Researcher: The binder covers a largely nonpolar helix face, a neighbouring strand and nearby loops on an SGNH hydrolase-type esterase domain-containing protein from Bradyrhizobium.

The target sequence is: MIRKLVRKLTSIGWRGHLHLDIRRQMIGFHLDQAGDQSILLCGDSRVEAAFLPSSIAGLPVVNAGIGGATISLVGDELAGIIGARRVRLLVVSAGVNDAKMKNRATSSASDFRTNLQATVEKLARSAERILLTTIPPVENGKPLGPRFYDGALICEFNGEIASCAEESGVDFLDLAAPMSNENRELIAGMSTDGVHLSRIGYETWRPVLVAAIERLLDK

The starting nanobody is: QVQLVESGGGSVQAGGSLRLSCAASGVSGSIAYMGWFRQAPGKQREFVAAIVWGSGKTYYADSVKGRFTITRDNAKNTMYLQMDSLKPEDTAVYYCNALPFESSKWFGGYWGQGTQVTVSS

A model of the two together, with the target as the first chain:
């Protein structure tokens, strides 16, 4: 009885719920400080772990990355966190976790497309503009590389992101392209473990995102 | 129909200089970003330098900081890479990468064909 309870309290699921609760509160506090004319970057651990400029185009930047997030979790959480607010620009950069080999709930490109479209619809009232990015791939020869994340599926998801952006009338950034080699894998050295970006990875990731955001907000 | 054409590659002795150019054509809108990558024989492509087109903000890989300078000419849709104090380990094919802003909503990524830089000791 007691051993079973202790194992429950220390399970990965329990720690995942605590992390999500902390992220909800912090994103909410930052949105209160930033106001309605903010730029919100949402997604997974690649966003959460990023150093971001405090402002872009004169507007405050809020890091709304949630480690481990799928595209559906982004939609489910961010709509509630943003609440009645309406931010200037919402950048959605997620999908690598939807391609996990072990988690087959969103294993098809059509399932991902359905979830992506639902997320865009959920977030439509939350922002003046939405920017969807493609998913940077994983690095070959690393522990959390192709054996853990399906690289072919990531490529299919990137096609669905482009198509969804066009059909939904939202903005699109091919973030994966400058980060990918000829085999559509992450360029060597751009990750620490295959999925999480290294300093070299962010050297490409950050200027590409900043440039797109600056251009979108340059009226 | 966006095309990126690199030029200015060649052979040079260690300690020498070269200036690469990348001209973008067929761009119906504007450019948001341009960057340089390189690939040495038997190695993967790596980031070298980038410039955010609007602000002119520049980024450099640690291995080239202080030796390479990226600049732009907005009117010509052309980016340059001034490479000084060249080392044999800078030997690579250098690729231009660009992020044009097309159709007011679309940021695509494009690659050039590459230009060879060879640095002899």
């Amino acid at each position: 009885m007691i051993r079973k309870l202790v194992r429950k309290l220390t399970s990965i699921g329990w720690r995942g719920h605590l992390h999500l609760d902390i992220r909800r509160q912090m994103i909410g506090f930052h949105l209160d400080q930033a106001g309605d004319q903010s730029i919100l970057l949402c997604g997974d651990s690649r966003v959460e772990a990023a150093f971001l400029p405090s402002s872009i185009a004169g507007l405050p930047v809020v890091n709304a990355g949630i480690g481990g997030a799928t595209i559906s979790l982004v939609g489910d959480e961010l709509a509630g966190i943003i609440g009645a607010r309406r931010v200037r620009l919402l950048v959605v950069s997620a999908g690598v976790n939807d391609a996990k080999m072990k988690n087959r709930a969103t294993s098809s490109a059509s399932d991902f497309r359905t979830n992506l479209q639902a997320t865009v619809e959920k977030l439509a009232r939350s922002a003046e503009r939405i920017l969807l990015t493609t998913i940077p791939p994983v690095e070959n020869g690393k522990p959390l590389g192709p054996r853990f994340y399906d690289g072919a599926l990531i490529c299919e998801f990137n096609g669905e992101i482009a198509s969804c952006a066009e059909e939904s009338g939202v903005d699109f950034l091919d973030l994966a392209a400058p980060m990918s080699n000829e085999n559509r894998e992450l360029i060597a050295g751009m990750s620490t473990d295959g999925v999480h970006l290294s300093r070299i990875g962010y050297e490409t990731w950050r200027p590409v995102l900043v440039a797109a955001i600056e251009r979108l907000l340059d009226k | 129909q966006v095309q990126l054409v690199e030029s200015g590659g060649g052979s040079v002795q260690a300690g020498g200089s070269l200036r690469l150019s990348c001209a973008a054509s067929g761009v119906s809108g504007s450019i948001a970003y341009m960057g340089w990558f390189r690939q040495a024989p038997g190695k993967q492509r790596e980031f070298v330098a980038a410039i955010v087109w609007g602000s002119g903000k520049t980024y450099y890989a640690d291995s080239v900081k202080g030796r390479f300078t990226i600049t732009r000419d907005n009117a010509k849709n052309t980016m340059y890479l001034q490479m000084d104090s060249l080392k044999p380990e800078d030997t690579a094919v250098y690729y231009c990468n660009a992020l044009p802003f097309e159709s007011s909503k679309w940021f695509g990524g494009y690659w050039g064909q590459g230009t060879q830089v060879t640095v002899s000791s």

How do they meet?

Modeller: Every structure and binding outcome here is computed, with nothing measured. Numbering is sequential along each chain and follows no antibody scheme. The binder's CDR3 pairs its backbone with target F172 and D174, while binder A32, Y33, V52 and Y59 cover the helix around target P207 and A211. Framework residues extend the interface.

Researcher: Does Y33->R/N97->P/F107->W retain less affinity than the starting design?

Modeller: Yes, far less is predicted. Binder Y33 covers target P207, V208 and A211, N97 grazes target P178, and F107 nestles between strand and helix. The variant has no reliable pose, so added charge, backbone restriction and extra bulk all remain suspects.

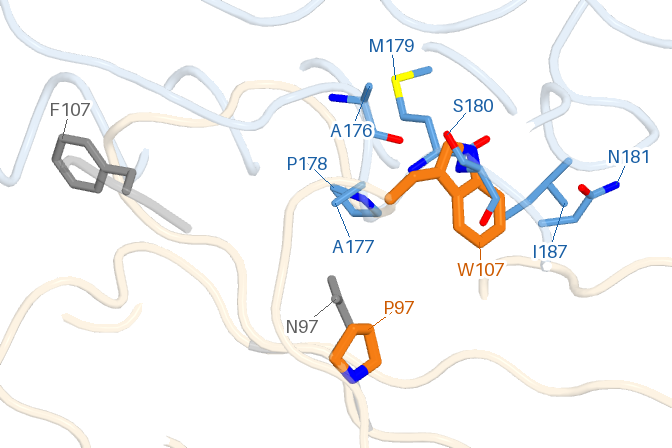
F107->W and N97->P are overlaid on the earlier pose near target P178 and I187, with old side chains gray, new ones orange and target residues blue. Dashes in these pictures mark polar contacts in a single prediction; the text follows the consensus of the predictions, so the two can differ.

Researcher: Does A32->F/Y59->L/F107->V still hold on as well?

Modeller: No, its predicted hold is much weaker. The replacements enlarge a small residue against target A211 and remove rings from target P207 and the patch around L173. With placement uncertain, I cannot separate their effects.

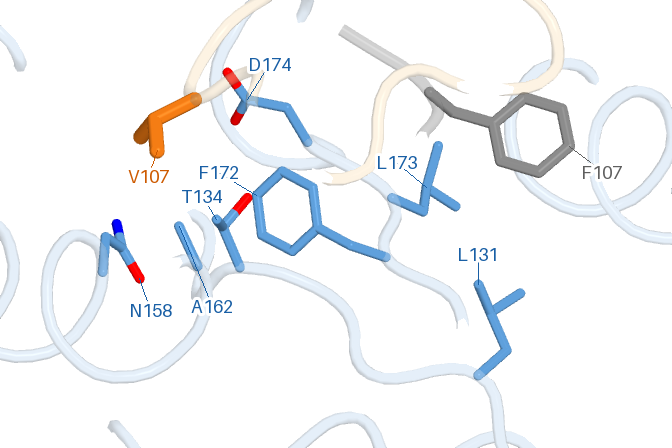
F107->V is overlaid on the earlier pose near target F172, L173 and D174.

Researcher: Gain, loss or no change from K105->D/F107->E?

Modeller: A large predicted loss, with no dependable pose. Both original residues pair with the target strand through their backbones. Acidic replacements may repel target D171 and D174, and glutamate poorly suits the nonpolar surface beneath binder F107.

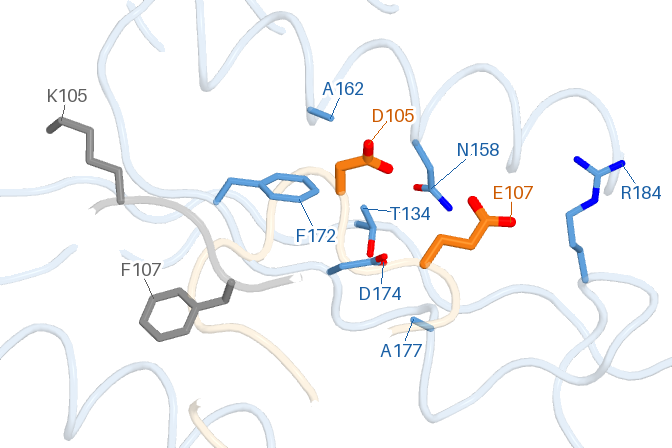
K105->D and F107->E are overlaid on the earlier pose near target F172 and D174.

Researcher: Would ordering L99->I/F107->Y give me a better binder?

Modeller: No, a worse one is predicted. Binder residue 99 trades target L173 for V208. Y107 touches target F172 but loses the backbone bonds and helix contacts, while binder W106 now pairs with F172. That suggests the loop slips along the strand.

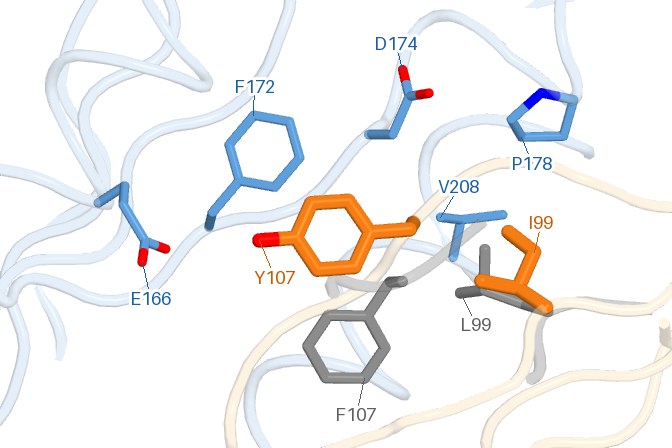
L99->I and F107->Y appear near target F172 and V208, with the old binder overlaid on the new pose.

Researcher: How does L99->F/F101->E/F107->V alter the interaction?

Modeller: The modelled interaction is greatly diminished. The original residues together cover target L173, R215 and L216. Exchanging binder F101's ring for a charge may cost nonpolar packing, but no trustworthy pose shows which replacement matters.

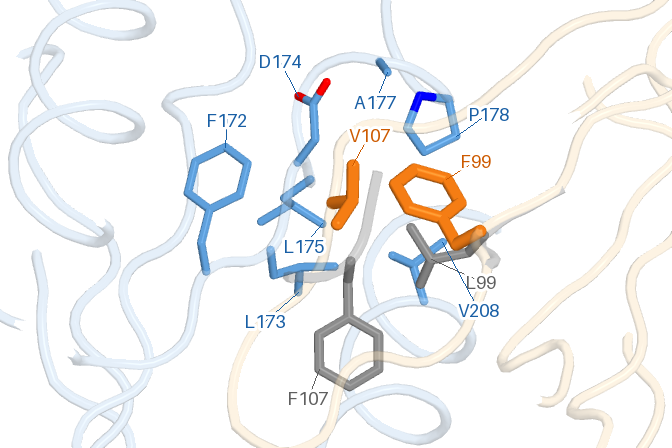
L99->F and F107->V are overlaid on the earlier pose near target L173, P178 and V208.

Researcher: Is the binder worse after W106->M/G108->R?

Modeller: No, it is predicted to bind better. Methionine rests against target F172 as tryptophan does, and arginine, like glycine, only brushes target D174. These similar contacts do not explain the gain. Both replacements carry forward into the current lead.

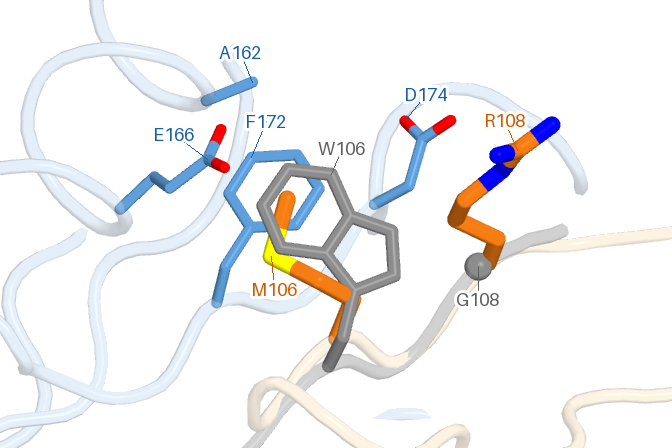
W106->M and G108->R are shown with target F172 and D174.

Researcher: Does Y59->K/F101->Y retain less affinity than the current lead?

Modeller: Yes, much less is expected. Lysine replaces a ring lying on target P207, and tyrosine adds a hydroxyl near target R215 and L216. Either could disturb packing, though the new contacts are unresolved.

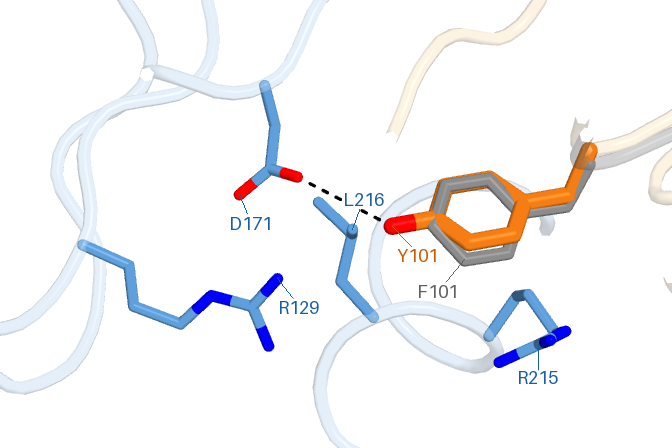
F101->Y is shown with target D171, R215 and L216.

Researcher: Does K105->Y hold on as well as before?

Modeller: No, less well in the prediction. Tyrosine keeps the backbone bond to target F172 and adds target V170 to its D171 contact, but binder F101 loses target L216. The extra local packing may come at the expense of the loop's fit elsewhere.

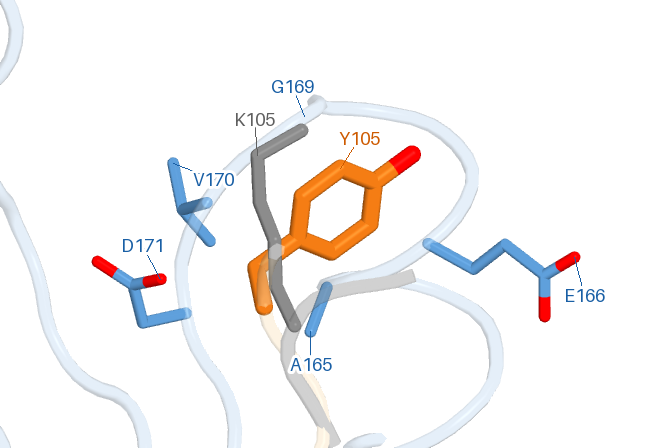
K105->Y is shown with target G169, V170 and D171.

Researcher: Gain, loss or no change from Y33->D/A50->V?

Modeller: A large computed loss, leaving the binder's placement uncertain. Aspartate puts charge where tyrosine covers nonpolar target P207, V208 and A211, and burying charge there is probably costly. Valine also adds bulk near P207, so it may contribute.

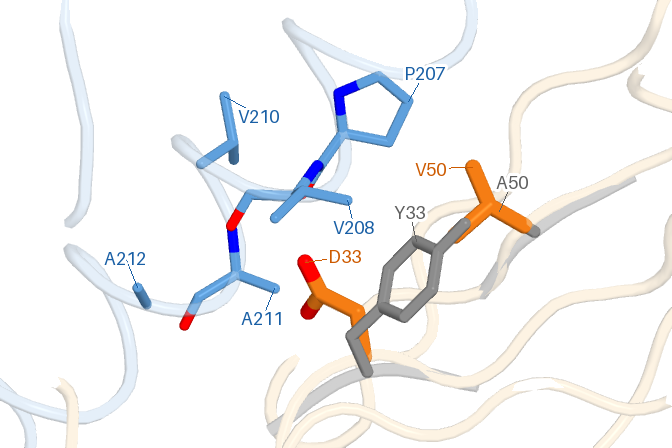
Y33->D and A50->V are overlaid on the earlier pose near target P207, V208 and A211.

Researcher: Would ordering S55->Y give me a better binder?

Modeller: No, a far worse one is expected. This CDR2 serine hydrogen-bonds to target E214, and this replacement alone leaves no convincing pose. Tyrosine's hydroxyl sits much farther out, so it probably cannot reproduce that bond, and its ring may crowd the helix.

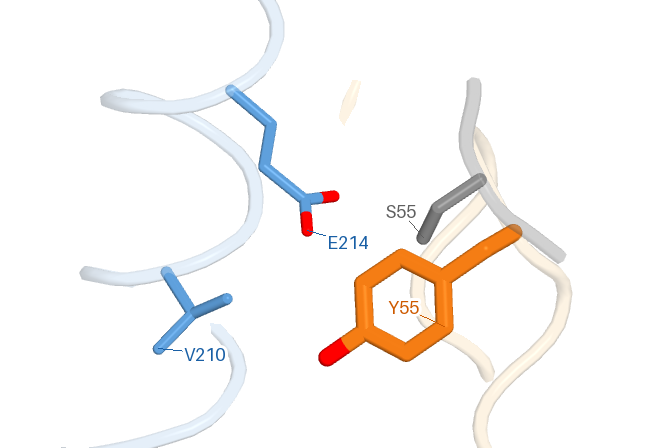
S55->Y is shown with target V210 and E214.

Researcher: What does S30->A/Y33->G/K105->F do to the interaction?

Modeller: It sharply weakens the predicted interaction. The design removes the hydroxyl bonded to target R215, strips a ring from the helix face and adds one beside target D171. Without a settled pose, their shares are unknown.

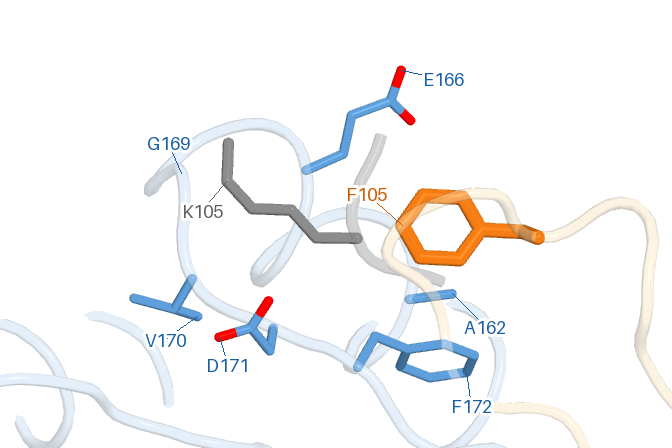
K105->F is overlaid on the earlier pose near target V170, D171 and F172.

Researcher: Is the binder worse after Y59->N/F107->E?

Modeller: Yes, predicted binding is far worse, and no clear pose emerges. Polar side chains replace rings against target P207 and the L173 and A212 patch. These nonpolar side chains presumably offer little compensation for the water the replacements must shed.

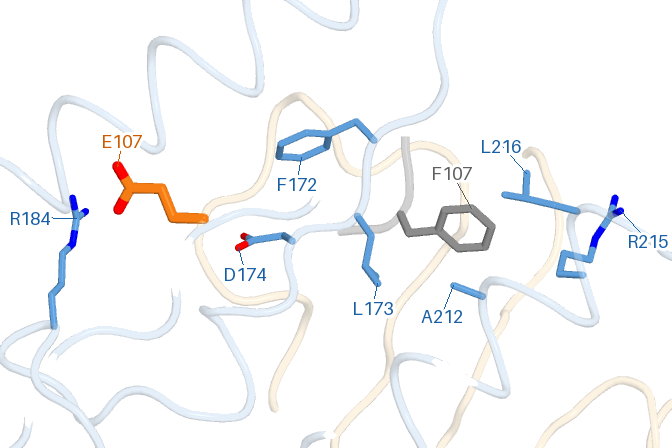
F107->E is overlaid on the earlier pose near target L173, A212 and L216.

Researcher: Does Y33->H/V52->L/Y59->T retain less affinity?

Modeller: Yes, computed affinity falls steeply. The original residues cover the target helix from P207 to A211. Shrinking both tyrosines while lengthening valine may spoil their shared fit, but the new arrangement is too uncertain to tell.

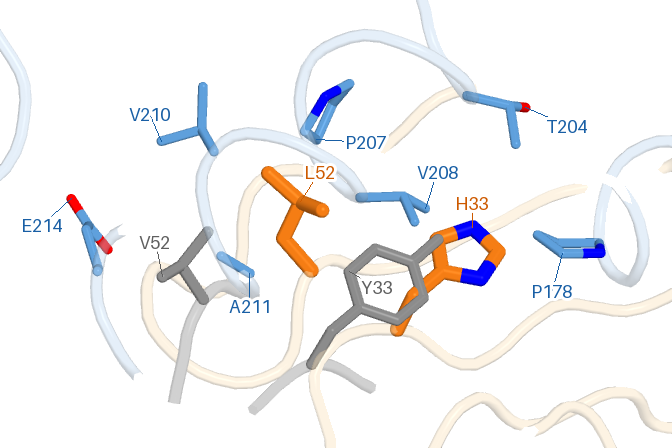
Y33->H and V52->L are shown with target P207, V208, A211 and E214.

Researcher: Does K105->H/F107->V/G109->L hold on as well as the current lead?

Modeller: No, its modelled hold is weaker. Histidine adds a bond to target V170's backbone. Valine preserves strand pairing and contact with target L173 but no longer reaches the helix. Leucine meets target P178 while binder W111 loses it. The additions apparently do not repay the lost packing.

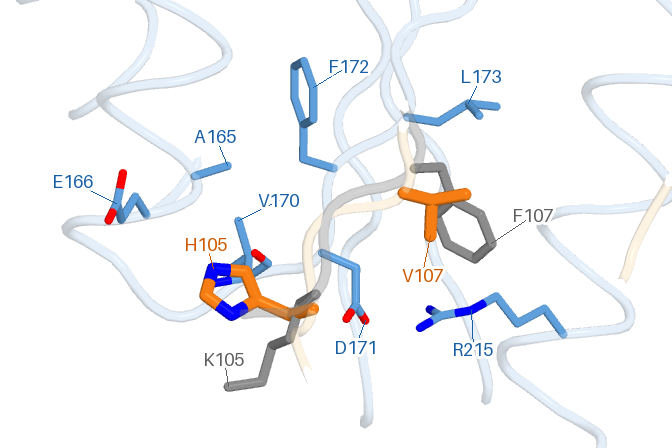
K105->H and F107->V are shown with target V170, F172 and L173.

Researcher: Gain, loss or no change from F107->L?

Modeller: A large predicted gain. Leucine keeps the backbone bonds to target F172 and D174 and contacts with L173 and A212, while giving up R215 and L216. It may fit more easily than a ring while reaching farther than valine. Framework contacts shift too, with binder Q39 gaining a hydrogen bond to target E182. L107 joins the current lead.

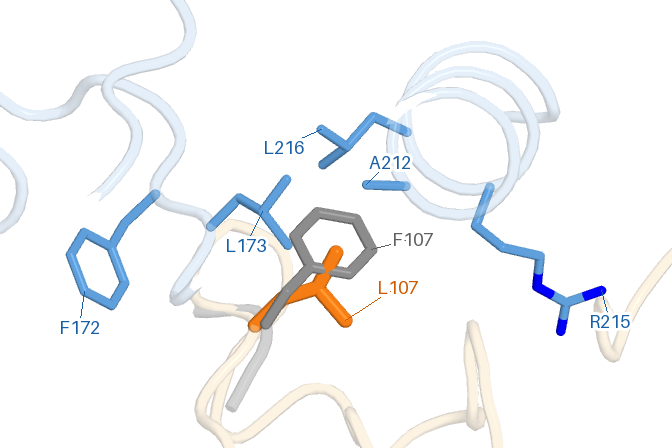
F107->L is shown with target L173, A212, R215 and L216.

Researcher: Would ordering A32->G improve on what I have now?

Modeller: No, it is predicted to bind far worse. Alanine sits against target A211 and R215, which glycine scarcely reaches. Losing the methyl group probably leaves a gap and may loosen CDR1. The bond from binder Q39 to target E182 also disappears.

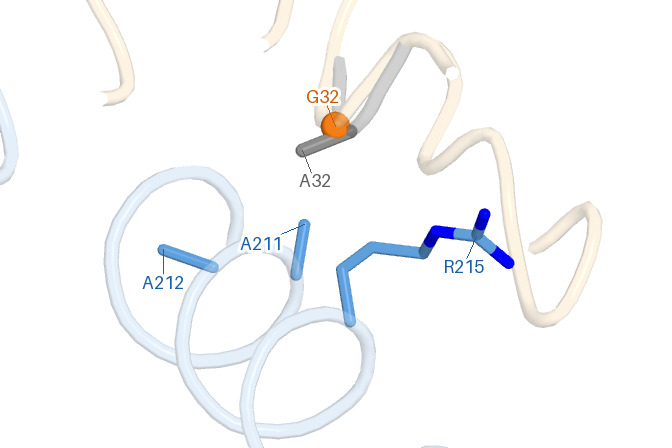
A32->G is shown with target A211, A212 and R215.

Researcher: How does S30->R/L99->F/S104->P alter the interaction?

Modeller: The predicted interaction is enhanced. Where serine hydrogen-bonds to target R215, arginine lies against it despite their like charges, bonds to its backbone and forms a salt bridge with target D218. Binder F99 keeps leucine's contacts with target L173, P178 and V208, though not D174. Binder S104 skims target L216, whereas proline makes no persistent contact. No replacement can be credited alone, and all carry forward.

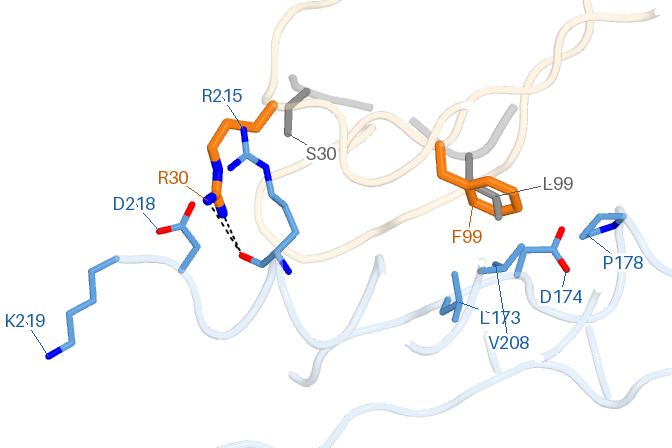
S30->R and L99->F are shown with target L173, P178, V208, R215 and D218.

Researcher: Is the binder worse after V52->F/F99->Y/L107->F?

Modeller: Yes, far worse by prediction, with no credible pose. The design adds bulk against target A211 and E214, brings a hydroxyl toward target L173, P178 and V208, and undoes the favourable leucine replacement. That reversal probably contributes, though the others may too.

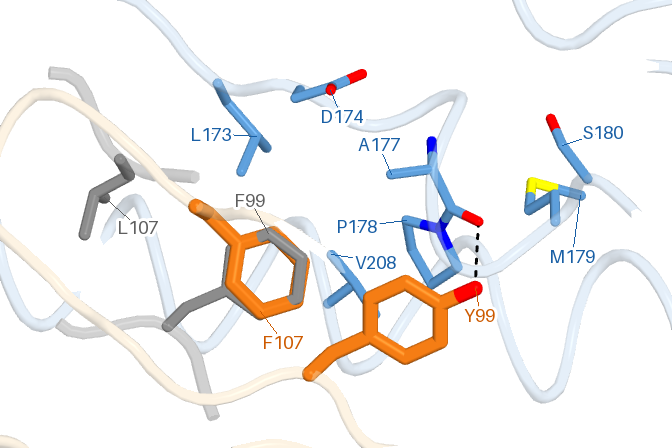
F99->Y and L107->F are shown with target L173, P178 and V208.

Researcher: Which design comes out best overall?

Modeller: The one carrying S30->R/L99->F/S104->P/W106->M/F107->L/G108->R. It is predicted to bind far better than the start, with a confidently modelled interface.

Its sequence is: QVQLVESGGGSVQAGGSLRLSCAASGVSGRIAYMGWFRQAPGKQREFVAAIVWGSGKTYYADSVKGRFTITRDNAKNTMYLQMDSLKPEDTAVYYCNAFPFESPKMLRGYWGQGTQVTVSS

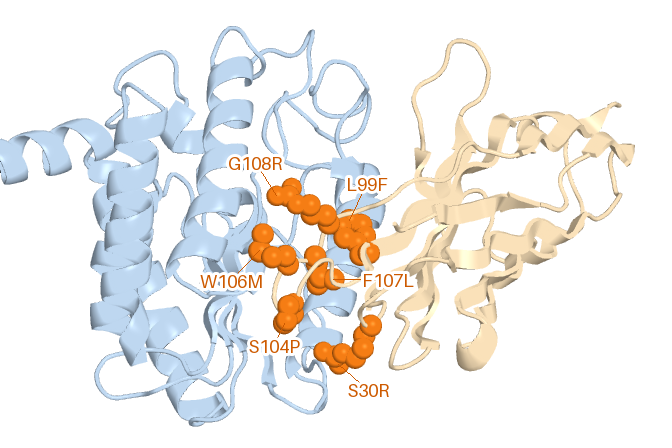
The final complex shows the target in pale blue and the binder in pale orange, with side chains that differ from the start as orange spheres.

Researcher: What does this target want from a binder?

Modeller: The predictions favour backbone pairing from binder positions 105 and 107 to the target's F172 to D174 stretch, supported by closely fitted nonpolar packing. Leucine at 107 is the clearest preference, reaching target L173 and A212. Designs with valine, glutamate, tyrosine or tryptophan there fare worse, though always alongside other replacements. At binder 105, lysine is preferred to tyrosine.

Along the target helix, the predictions favour binder A32's methyl group and S55's small hydrogen-bonding side chain. They also support keeping binder Y33, V52, Y59 and F101 for packing, and adopting R30, F99, P104, M106 and R108, although that evidence comes from combined replacements. Avoid glycine at binder 32, a bulky ring at 55, and charges against the target's nonpolar patches. Charge appears better placed at the rim, where binder R30 meets target D218 and binder D62 meets target R199.